# Mutational analysis of an antibody Fv designed against ZapA

The binding site on the cell division protein ZapA from Bacteroidota poses a mixed chemical problem. Its helices display aliphatic side chains among charged and amide groups, and an adjoining loop adds further polar surface. A binder has to cover the nonpolar parts while leaving polar groups either paired or open to water.

Target sequence, which may be one domain of the protein: MATTYQEEGKNLKINVFIADEKYAILIPRNEHQSDEEEIIRRSAKRVNDAIRELESVQKGITRVNSLAMVALQLAVNLSKLSAAHQSRENDIEKSLRELEAELGEEVKRINEYISKE

Starting Fv: VH: DVQLQESGPSLVKPSQTLSLTCSVTGDSDSIFVLSWIRKFPGNRLEYMGYVFESFFAFYNPSLKSRISITRDTSKNQYYLDLNSVTTEDTATYYCANGTGYYWGQGTLVTVSA VL: DIVLTQSPATLSVTPGNSVSLSCRASQSVNSYLHWYQQKSHESPRLLIKAASTRMSGIPSRFSGSGSGTDFTLSINSVETEDFGMYFCQQDYQFPATFGGGTKLEIK

A model of the two together, with the target as the first chain:
């Protein structure tokens, strides 16, 4: 698919196809523009590839049903990723609290030593 | 690119469960549907079923409740289990993606006493 | 299930000649009929998708036609690497089904 480029002031307009429909998407013009465009195009390709494979094994499936199956899978993947991220943040916070407590005990011991002098 | 490879036992006894693995290497994120197909002696091909990603599996009614197709995303592997096999299940087993563009090399499974 | 009947079962041809392979479906599959080649000890290779769409990398001597119940795979000027089995497959109705195959062999 050819990339379509249009200037929109502070934004770049790109066109992508999803499930055989064209969508115009605005991306801010900044140093991250090419990375964001790549992510959007890769994501659209992923959706289209999933639809194509699903419809290749079950032609009786409606476009609505195939989109629903793809959407549910993506939503579940996102929920699992979010849960894993939150669990990792909790582990890091626990480790930091334990380190803070250990450092606090050392400071306390140092202060007690200085006071007896 | 994607490579698919079947593995598992080449000999299974009647009444046992046939268990095969399809390993995916390369761009595994490009596989959304994984199908199992078998080729009997005499060149007859049978579509066994597929799994879409992790949750949706669909099976050929001819295999009814004997078949299970599952996925382990952490290992990039898909599994075929076929219960209560008979000599009629002797075939070369293939895994393929949904479009039929990628196929494994096939593995011959013989069911015999 | 939709039954696909391929004919002939065996087709003997001298390299350089052209051939046509037939696939007939027991009911309409619209254009959801695909052609595979399988050589000895190899995996099936998708040649033609949706009756007439040649896959990337497939030589132009292969072409497909038909719709509904009658489909044809044509090979113009058969080459020695073309010998092997040819299968049609439908995915219009689940489960997908395959034809019994046509063996293309040297005369």
């Amino acid at each position: 698919m050819a990339t379509t480029y249009q200037e929109e002031g502070k934004n770049l307009k790109i066109n992508v196809f999803i499930a055989d429909e064209k969508y115009a998407i605005l991306i801010p013009r900044n140093e991250h523009q090419s990375d964001e465009e790549e992510i959007i195009r890769r994501s659209a390709k992923r959706v289209n590839d999933a639809i194509r494979e699903l419809e290749s094994v079950q032609k009786g499936i409606t476009r609505v049903n195939s989109l629903a199956m793809v959407a549910l899978q993506l939503a579940v993947n996102l929920s699992k990723l979010s849960a894993a991220h939150q669990s990792r943040e909790n582990d890091i916070e626990k480790s930091l609290r334990e380190l803070e407590a250990e450092l606090g005990e050392e400071v306390k011991r140092i202060n007690e030593y200085i006071s007896k002098e | 690119d994607v490579q698919l490879q079947e593995s598992g036992p080449s000999l299974v006894k009647p009444s046992q469960t046939l268990s095969l693995t399809c390993s995916v290497t390369g761009d595994s994120d490009s596989i959304f549907v994984l199908s199992w197909i078998r080729k009997f002696p005499g060149n007859r091909l049978e579509y066994m079923g597929y799994v879409f990603e992790s949750f949706f599996a669909f099976y050929n009614p001819s295999l009814k409740s004997r078949i299970s197709i599952t996925r382990d995303t952490s290992k990039n592997q898909y599994y075929l289990d076929l219960n209560s096999v008979t000599t009629e299940d002797t075939a070369t087993y293939y895994c393929a993606n949904g479009t039929g563009y990628y196929w494994g090399q096939g593995t011959l499974v013989t069911v015999s006493a | 299930d939709i039954v696909l009947t391929q004919s002939p079962a065996t087709l003997s041809v001298t390299p350089g000649n052209s051939v046509s392979l037939s696939c007939r479906a027991s009911q309409s599959v619209n254009s959801y009929l695909h052609w595979y080649q399988q050589k000895s000890h190899e995996s099936p290779r998708l040649l033609i998708k949706a009756a007439s769409t040649r896959m990337s990398g497939i030589p132009s001597r292969f072409s497909g036609s038909g719709s509904g119940t009658d489909f044809t795979l044509s090979i113009n000027s058969v080459e020695t690497e073309d010998f092997g089995m040819y299968f049609c497959q439908q995915d219009y109705q689940f489960p997908a089904t395959f034809g019994g195959g046509t063996k293309l062999e040297i005369k």

Residues prefixed H: or L: belong to the antibody's heavy or light chain, and unprefixed residues belong to ZapA. Numbering runs sequentially along each chain and follows no antibody convention. Every structure, and every verdict on whether a mutation strengthens, weakens or maintains binding, comes from computation rather than measurement. Each step modifies the incumbent, the best design so far, and is compared with it.

## Step 1: Asparagine in place of H:Thr99, serine in place of L:Asp91

With asparagine in place of H:Thr99 in CDR-H3 and serine in place of L:Asp91 in CDR-L3, predicted affinity is higher, and both mutations enter the incumbent. The threonine rests against Arg52 and Glu53, whereas the asparagine only grazes Glu53 and Ser56. At L:91, packing against Lys59 gives way to a hydrogen bond between the two backbones.

Nearby, H:Gly98 gains a backbone hydrogen bond to Ser56, L:Tyr92 meets Lys59 and L:Phe94 meets Gln58. The Fv may sit more closely against the target loop, although neither mutation can be credited separately.

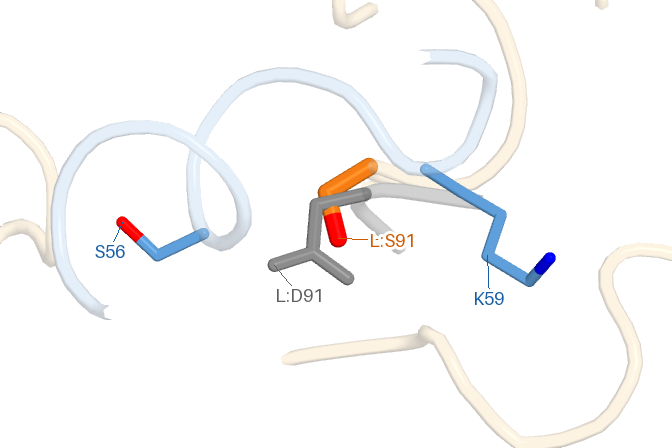
Serine in place of L:Asp91, shown with Ser56 and Lys59, with the old side chain gray, the new one orange and target residues blue. Only one of the repeated predictions is pictured each time, with dashes for its possible hydrogen bonds; the text counts only contacts that most of the models share.

## Step 2: Tyrosine in place of H:Phe32

Tyrosine in place of H:Phe32 in CDR-H1 leaves predicted affinity about the same, so the incumbent stands. Either ring lies across Arg46, Asp49, Ala50 and Glu53, and the backbone hydrogen bond to Glu53 persists. The added hydroxyl appears tolerated but finds no partner on the target.

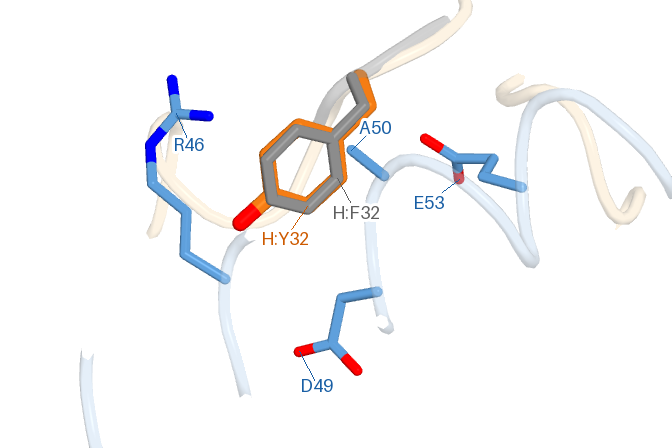
Tyrosine in place of H:Phe32, with Arg46, Asp49, Ala50 and Glu53.

## Step 3: Glycine in place of H:Phe58, phenylalanine in place of L:Tyr32

Glycine in place of H:Phe58 in CDR-H2, combined with phenylalanine in place of L:Tyr32 in CDR-L1, ranks lower and is discarded. H:58 loses its contact with Met69, L:32 no longer holds steadily against Lys59, and H:Tyr50 comes away from Leu54. Uncovering the hydrophobic methionine is a plausible cost, but the light-chain mutation may also contribute.

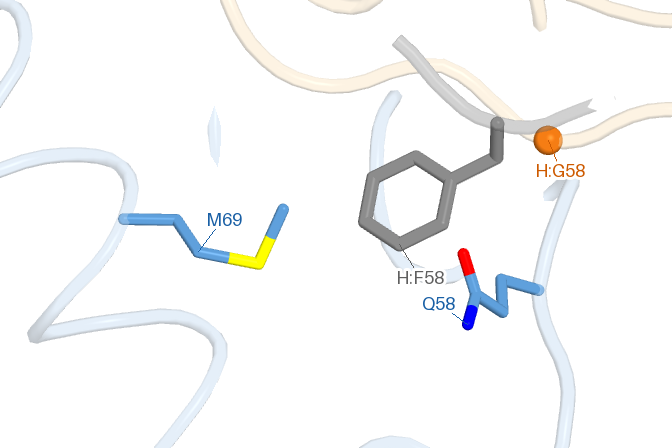
Glycine in place of H:Phe58, with Gln58 and Met69.

## Step 4: Arginine in place of H:Phe55

Arginine in place of H:Phe55 in CDR-H2 gives lower predicted affinity and is not kept. A ring resting on Gln73 is exchanged for a positive charge close to Lys80. The salt bridge from H:Glu53 to Arg46 and the backbone hydrogen bond from H:Ser54 to Gln73 both disappear, suggesting that charge repulsion disturbs the surrounding loop.

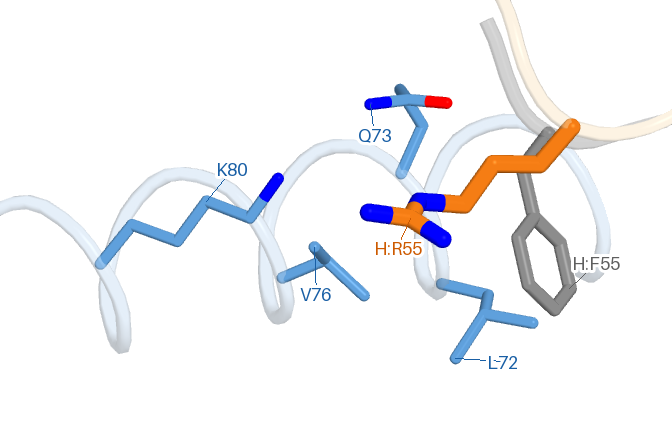
Arginine in place of H:Phe55, with Leu72, Gln73, Val76 and Lys80.

## Step 5: Asparagine in place of L:Tyr32

The design with asparagine in place of L:Tyr32 ranks about level with the incumbent, which stays. Asparagine contacts Lys59 as the tyrosine does, although L:Tyr92 loses its own contact with that lysine. An aromatic ring therefore seems unnecessary at L:32.

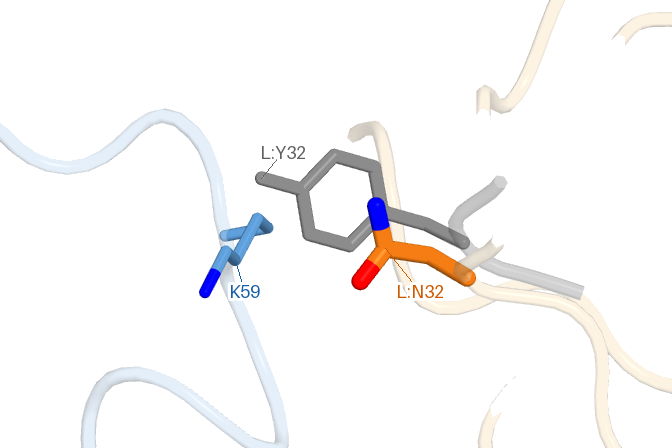
Asparagine in place of L:Tyr32, with Lys59.

## Step 6: Glutamine in place of H:Ser54

Glutamine in place of H:Ser54 in CDR-H2 makes little difference to predicted affinity, and serine is retained. The backbone hydrogen bond to Gln73 survives, while the longer side chain bonds to Lys80 instead of Gln73. H:Asp29 also gains a backbone hydrogen bond to Arg46. Trading one polar partner for another appears to be an even exchange.

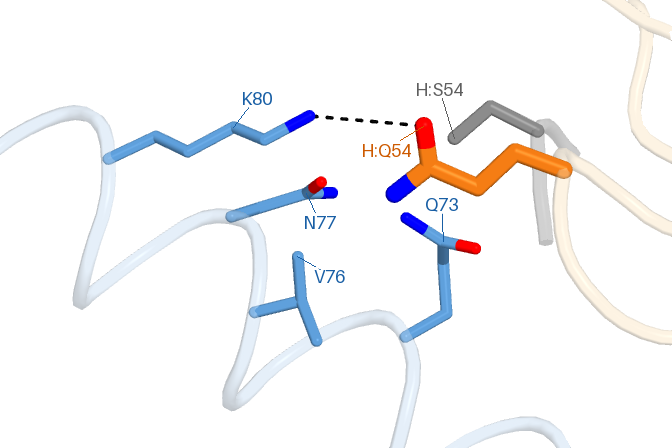
Glutamine in place of H:Ser54, with Gln73, Val76, Asn77 and Lys80.

## Step 7: Glutamine in place of H:Asp29

With glutamine in place of H:Asp29 in CDR-H1, the ranking is essentially unchanged and the incumbent remains. Aspartate only brushes Arg46, whereas glutamine forms a backbone hydrogen bond with it. The negative charge seems to contribute little here, and the new bond brings no evident net benefit.

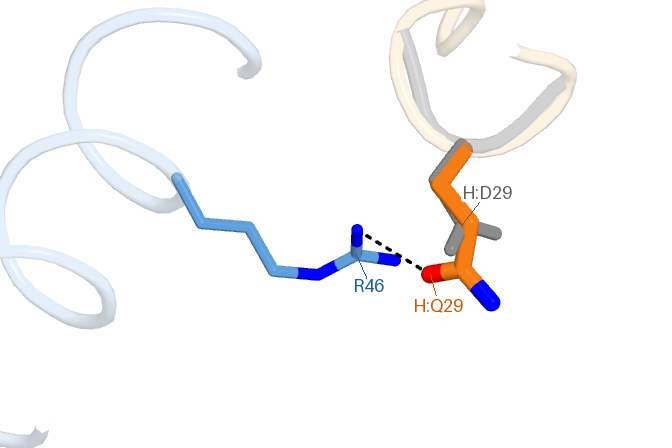
Glutamine in place of H:Asp29, with Arg46.

## Step 8: Tryptophan in place of H:Phe32, leucine in place of H:Ser54

Tryptophan in place of H:Phe32 and leucine in place of H:Ser54 together lower predicted affinity, and neither is adopted. The indole keeps the phenylalanine's contacts and also reaches Leu74. Leucine gives up the serine's hydrogen bonds to Gln73 and merely skims that residue and Lys80.

Elsewhere, H:Tyr50 leaves Leu54, H:Glu53 loses its salt bridge to Arg46, and H:Asn97 loses its hydrogen bond to the target's Glu53. The bulkier ring, the missing bonds to Gln73 or both could be responsible.

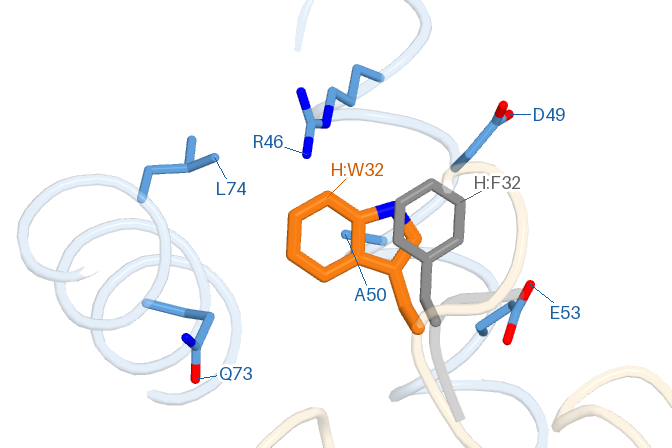
Tryptophan in place of H:Phe32, with Arg46, Asp49, Ala50, Glu53, Gln73 and Leu74.

## Step 9: Serine in place of H:Phe55

Serine in place of H:Phe55 roughly preserves predicted affinity and does not displace the incumbent. Ring packing against Gln73 is replaced by backbone and side-chain hydrogen bonds to the same residue. These polar contacts may compensate for the lost ring.

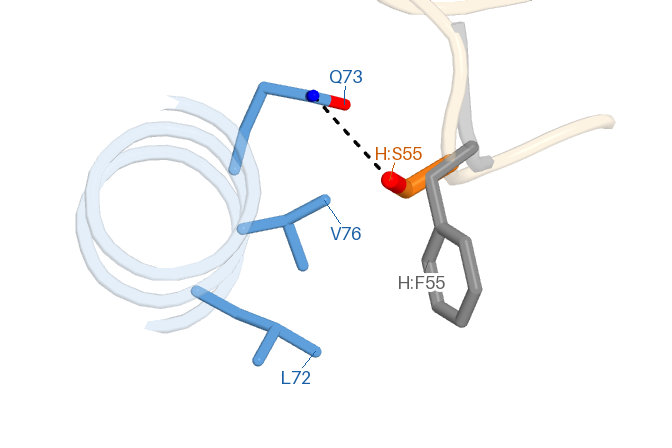
Serine in place of H:Phe55, with Leu72, Gln73 and Val76.

## Step 10: Valine in place of H:Phe32, histidine in place of L:Ser91

The variant carrying valine in place of H:Phe32 and histidine in place of L:Ser91 ranks lower and is dropped. In the incumbent, H:Phe32 covers the helix between Arg46 and Glu53, and L:Ser91 bonds to the Lys59 backbone. The variant cannot be placed reliably on the target, so its contacts offer no explanation.

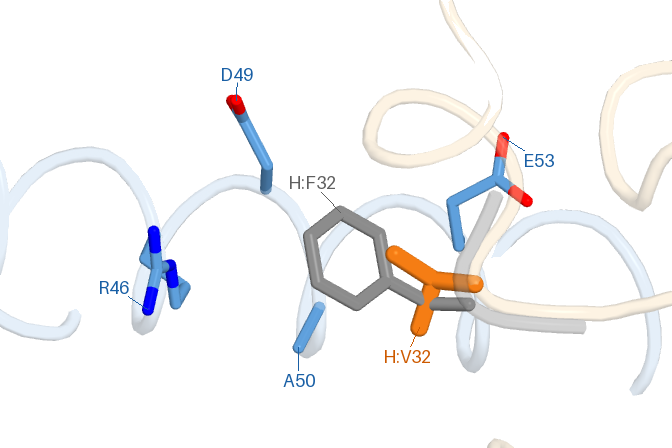
Valine in place of H:Phe32, with Arg46, Asp49, Ala50 and Glu53.

## Step 11: Valine in place of H:Phe56

With valine in place of H:Phe56 in CDR-H2, predicted affinity is lower, so phenylalanine stays. The ring covers Met69 and Leu72, while valine scarcely reaches Met69. H:Phe52 exchanges contact with Ala50 for Gln73, H:Tyr50 leaves Leu54, and Arg46 loses its salt bridge to H:Glu53 while gaining a backbone hydrogen bond with H:Asp29. Valine is hydrophobic but probably too short for this patch.

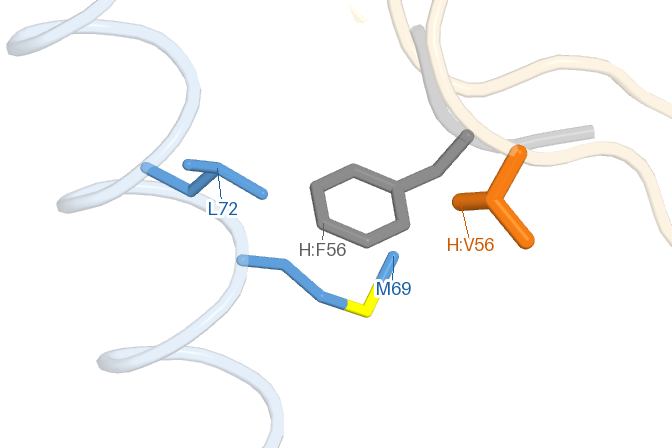
Valine in place of H:Phe56, with Met69 and Leu72.

## Step 12: Leucine in place of H:Phe55

Leucine in place of H:Phe55 ranks higher and yields a new incumbent. Where phenylalanine rests only on Gln73, leucine fits against Leu72, Gln73 and Val76 and adds a backbone hydrogen bond to Gln73. A branched aliphatic side chain apparently suits this helical surface better than a flat ring. It also offers packing that serine lacks, without arginine's charge.

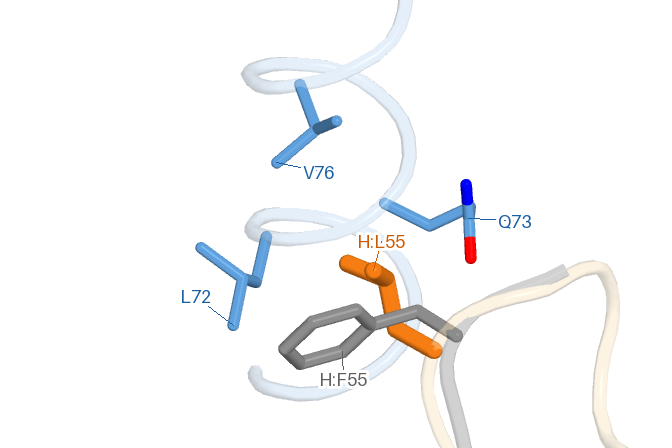
Leucine in place of H:Phe55, with Leu72, Gln73 and Val76.

## Step 13: Tryptophan in place of H:Asp29, alanine in place of L:Tyr92

Pairing tryptophan in place of H:Asp29 with alanine in place of L:Tyr92 in CDR-L3 gives comparable predicted affinity, and neither is carried forward. Tryptophan turns a marginal contact with Arg46 into packing and a backbone hydrogen bond. Alanine forfeits the tyrosine's packing against Lys59 and makes only glancing contact with Lys59 and Gly60. The effects may cancel, or both may be small.

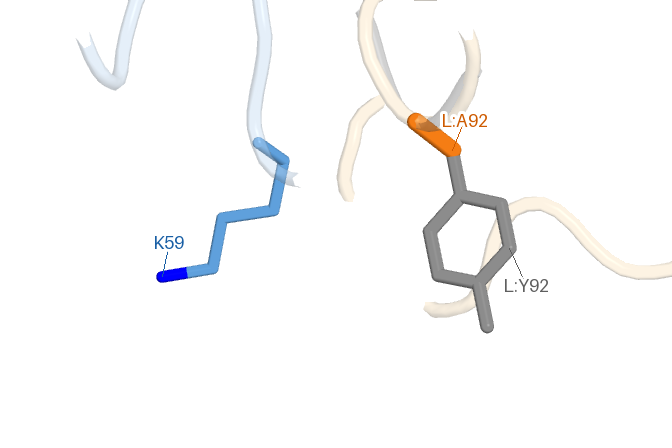
Alanine in place of L:Tyr92, with Lys59.

## Step 14: Glycine in place of H:Ser54, phenylalanine in place of H:Leu55

Glycine in place of H:Ser54 with phenylalanine in place of H:Leu55 ranks lower, leaving the incumbent intact. Glycine has no stable target contact, and the restored ring meets only Leu72. Both positions thus lose their hydrogen bonds to Gln73, and H:Gly98 loses its backbone bond to Glu53. Reversing step 12 probably explains some of the decline, so the cost of glycine itself is uncertain.

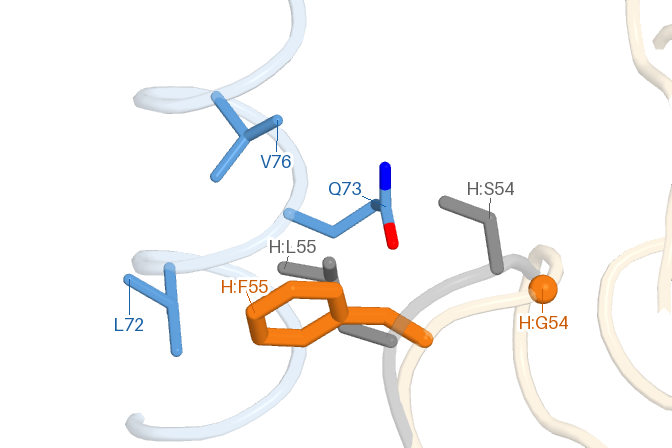
Glycine in place of H:Ser54 and phenylalanine in place of H:Leu55, with Leu72, Gln73 and Val76.

## Step 15: Leucine in place of H:Glu53

Leucine in place of H:Glu53 in CDR-H2 gives higher predicted affinity and joins the incumbent. The glutamate forms a salt bridge with Arg46 and lies against Gln73. Leucine keeps the Gln73 contact and adds Val70, while the salt bridge and the hydrogen bond from H:Asn97 to the target's Glu53 are lost.

Nonpolar contact seems worth more here than the ion pair, perhaps because a carboxylate is costly to remove from water. Loss of the same bridge is therefore unlikely by itself to explain steps 4, 8 and 11.

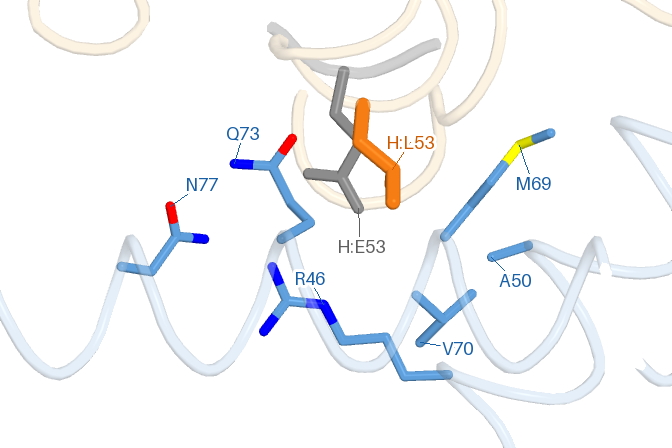
Leucine in place of H:Glu53, with Arg46, Ala50, Met69, Val70, Gln73 and Asn77.

## Step 16: Glycine in place of H:Ser35, threonine in place of H:Tyr50

With glycine in place of H:Ser35 in CDR-H1 and threonine in place of H:Tyr50 in CDR-H2, predicted affinity is far lower, and the pair is rejected. The tyrosine covers Leu54 and Val57 and hydrogen-bonds to Gln58, while the serine just reaches Val57. Neither replacement maintains contact with ZapA.

H:Phe52 leaves Ala50 and Val70 for Val57, and H:Gly98 loses its backbone bond to Ser56. New packing and a salt bridge between H:Asp29 and Arg46 do not make up the deficit. Removing the tyrosine is the likelier cause, although it is not tested alone.

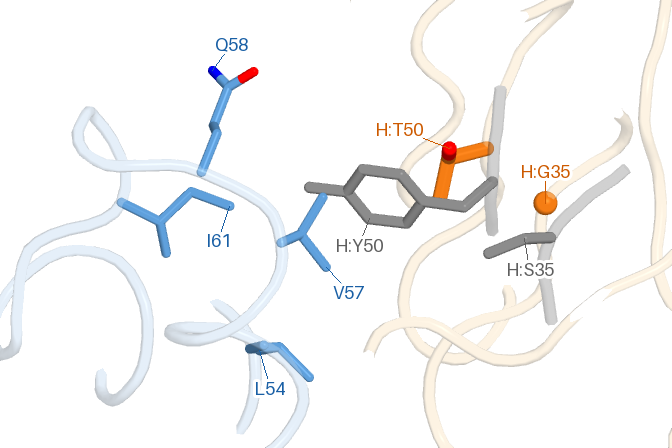
Threonine in place of H:Tyr50 and glycine in place of H:Ser35, with Leu54, Val57, Gln58 and Ile61.

## The resulting design

The best design is the incumbent from step 15. It has leucine in place of both H:Glu53 and H:Phe55, asparagine in place of H:Thr99 and serine in place of L:Asp91. It ranks far higher than the starting Fv, and its interface is predicted with moderate confidence.

Final Fv: VH: DVQLQESGPSLVKPSQTLSLTCSVTGDSDSIFVLSWIRKFPGNRLEYMGYVFLSLFAFYNPSLKSRISITRDTSKNQYYLDLNSVTTEDTATYYCANGNGYYWGQGTLVTVSA VL: DIVLTQSPATLSVTPGNSVSLSCRASQSVNSYLHWYQQKSHESPRLLIKAASTRMSGIPSRFSGSGSGTDFTLSINSVETEDFGMYFCQQSYQFPATFGGGTKLEIK

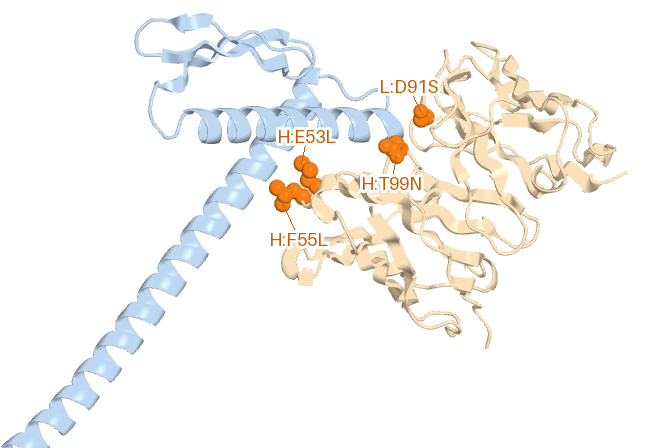
The whole final complex, with ZapA pale blue, the Fv pale orange and side chains that differ from the start as orange spheres.

## What ZapA asks of a binder

The predictions favor a largely hydrophobic CDR-H2. Leucines at H:53 and H:55 cover Val70, Leu72, Gln73 and Val76, and each raises predicted affinity as a single mutation. Aromatic residues at H:50, H:52, H:56 and H:58 cover the surface around Leu54, Val57 and Met69, with the most direct evidence for a large side chain at H:56. In CDR-H1, phenylalanine or tyrosine at H:32 suits the helix between Arg46 and Glu53.

Around this core, the models favor neutral hydrogen-bonding residues: serine or glutamine at H:54 beside Gln73, and the combination of H:Asn99 and L:Ser91 near Ser56 and Lys59. H:29 tolerates varied side chains, and L:32 accepts asparagine.

The predictions argue against a positive charge at H:55 near Lys80 and against shrinking H:Phe56. Paired mutations also caution, less directly, against removing the rings at H:50 or H:58, markedly resizing H:32, or abandoning hydrogen bonding at H:54. Extra polar contacts with Arg46 bring no evident predicted gain, and well-fitted nonpolar packing against the helices takes priority.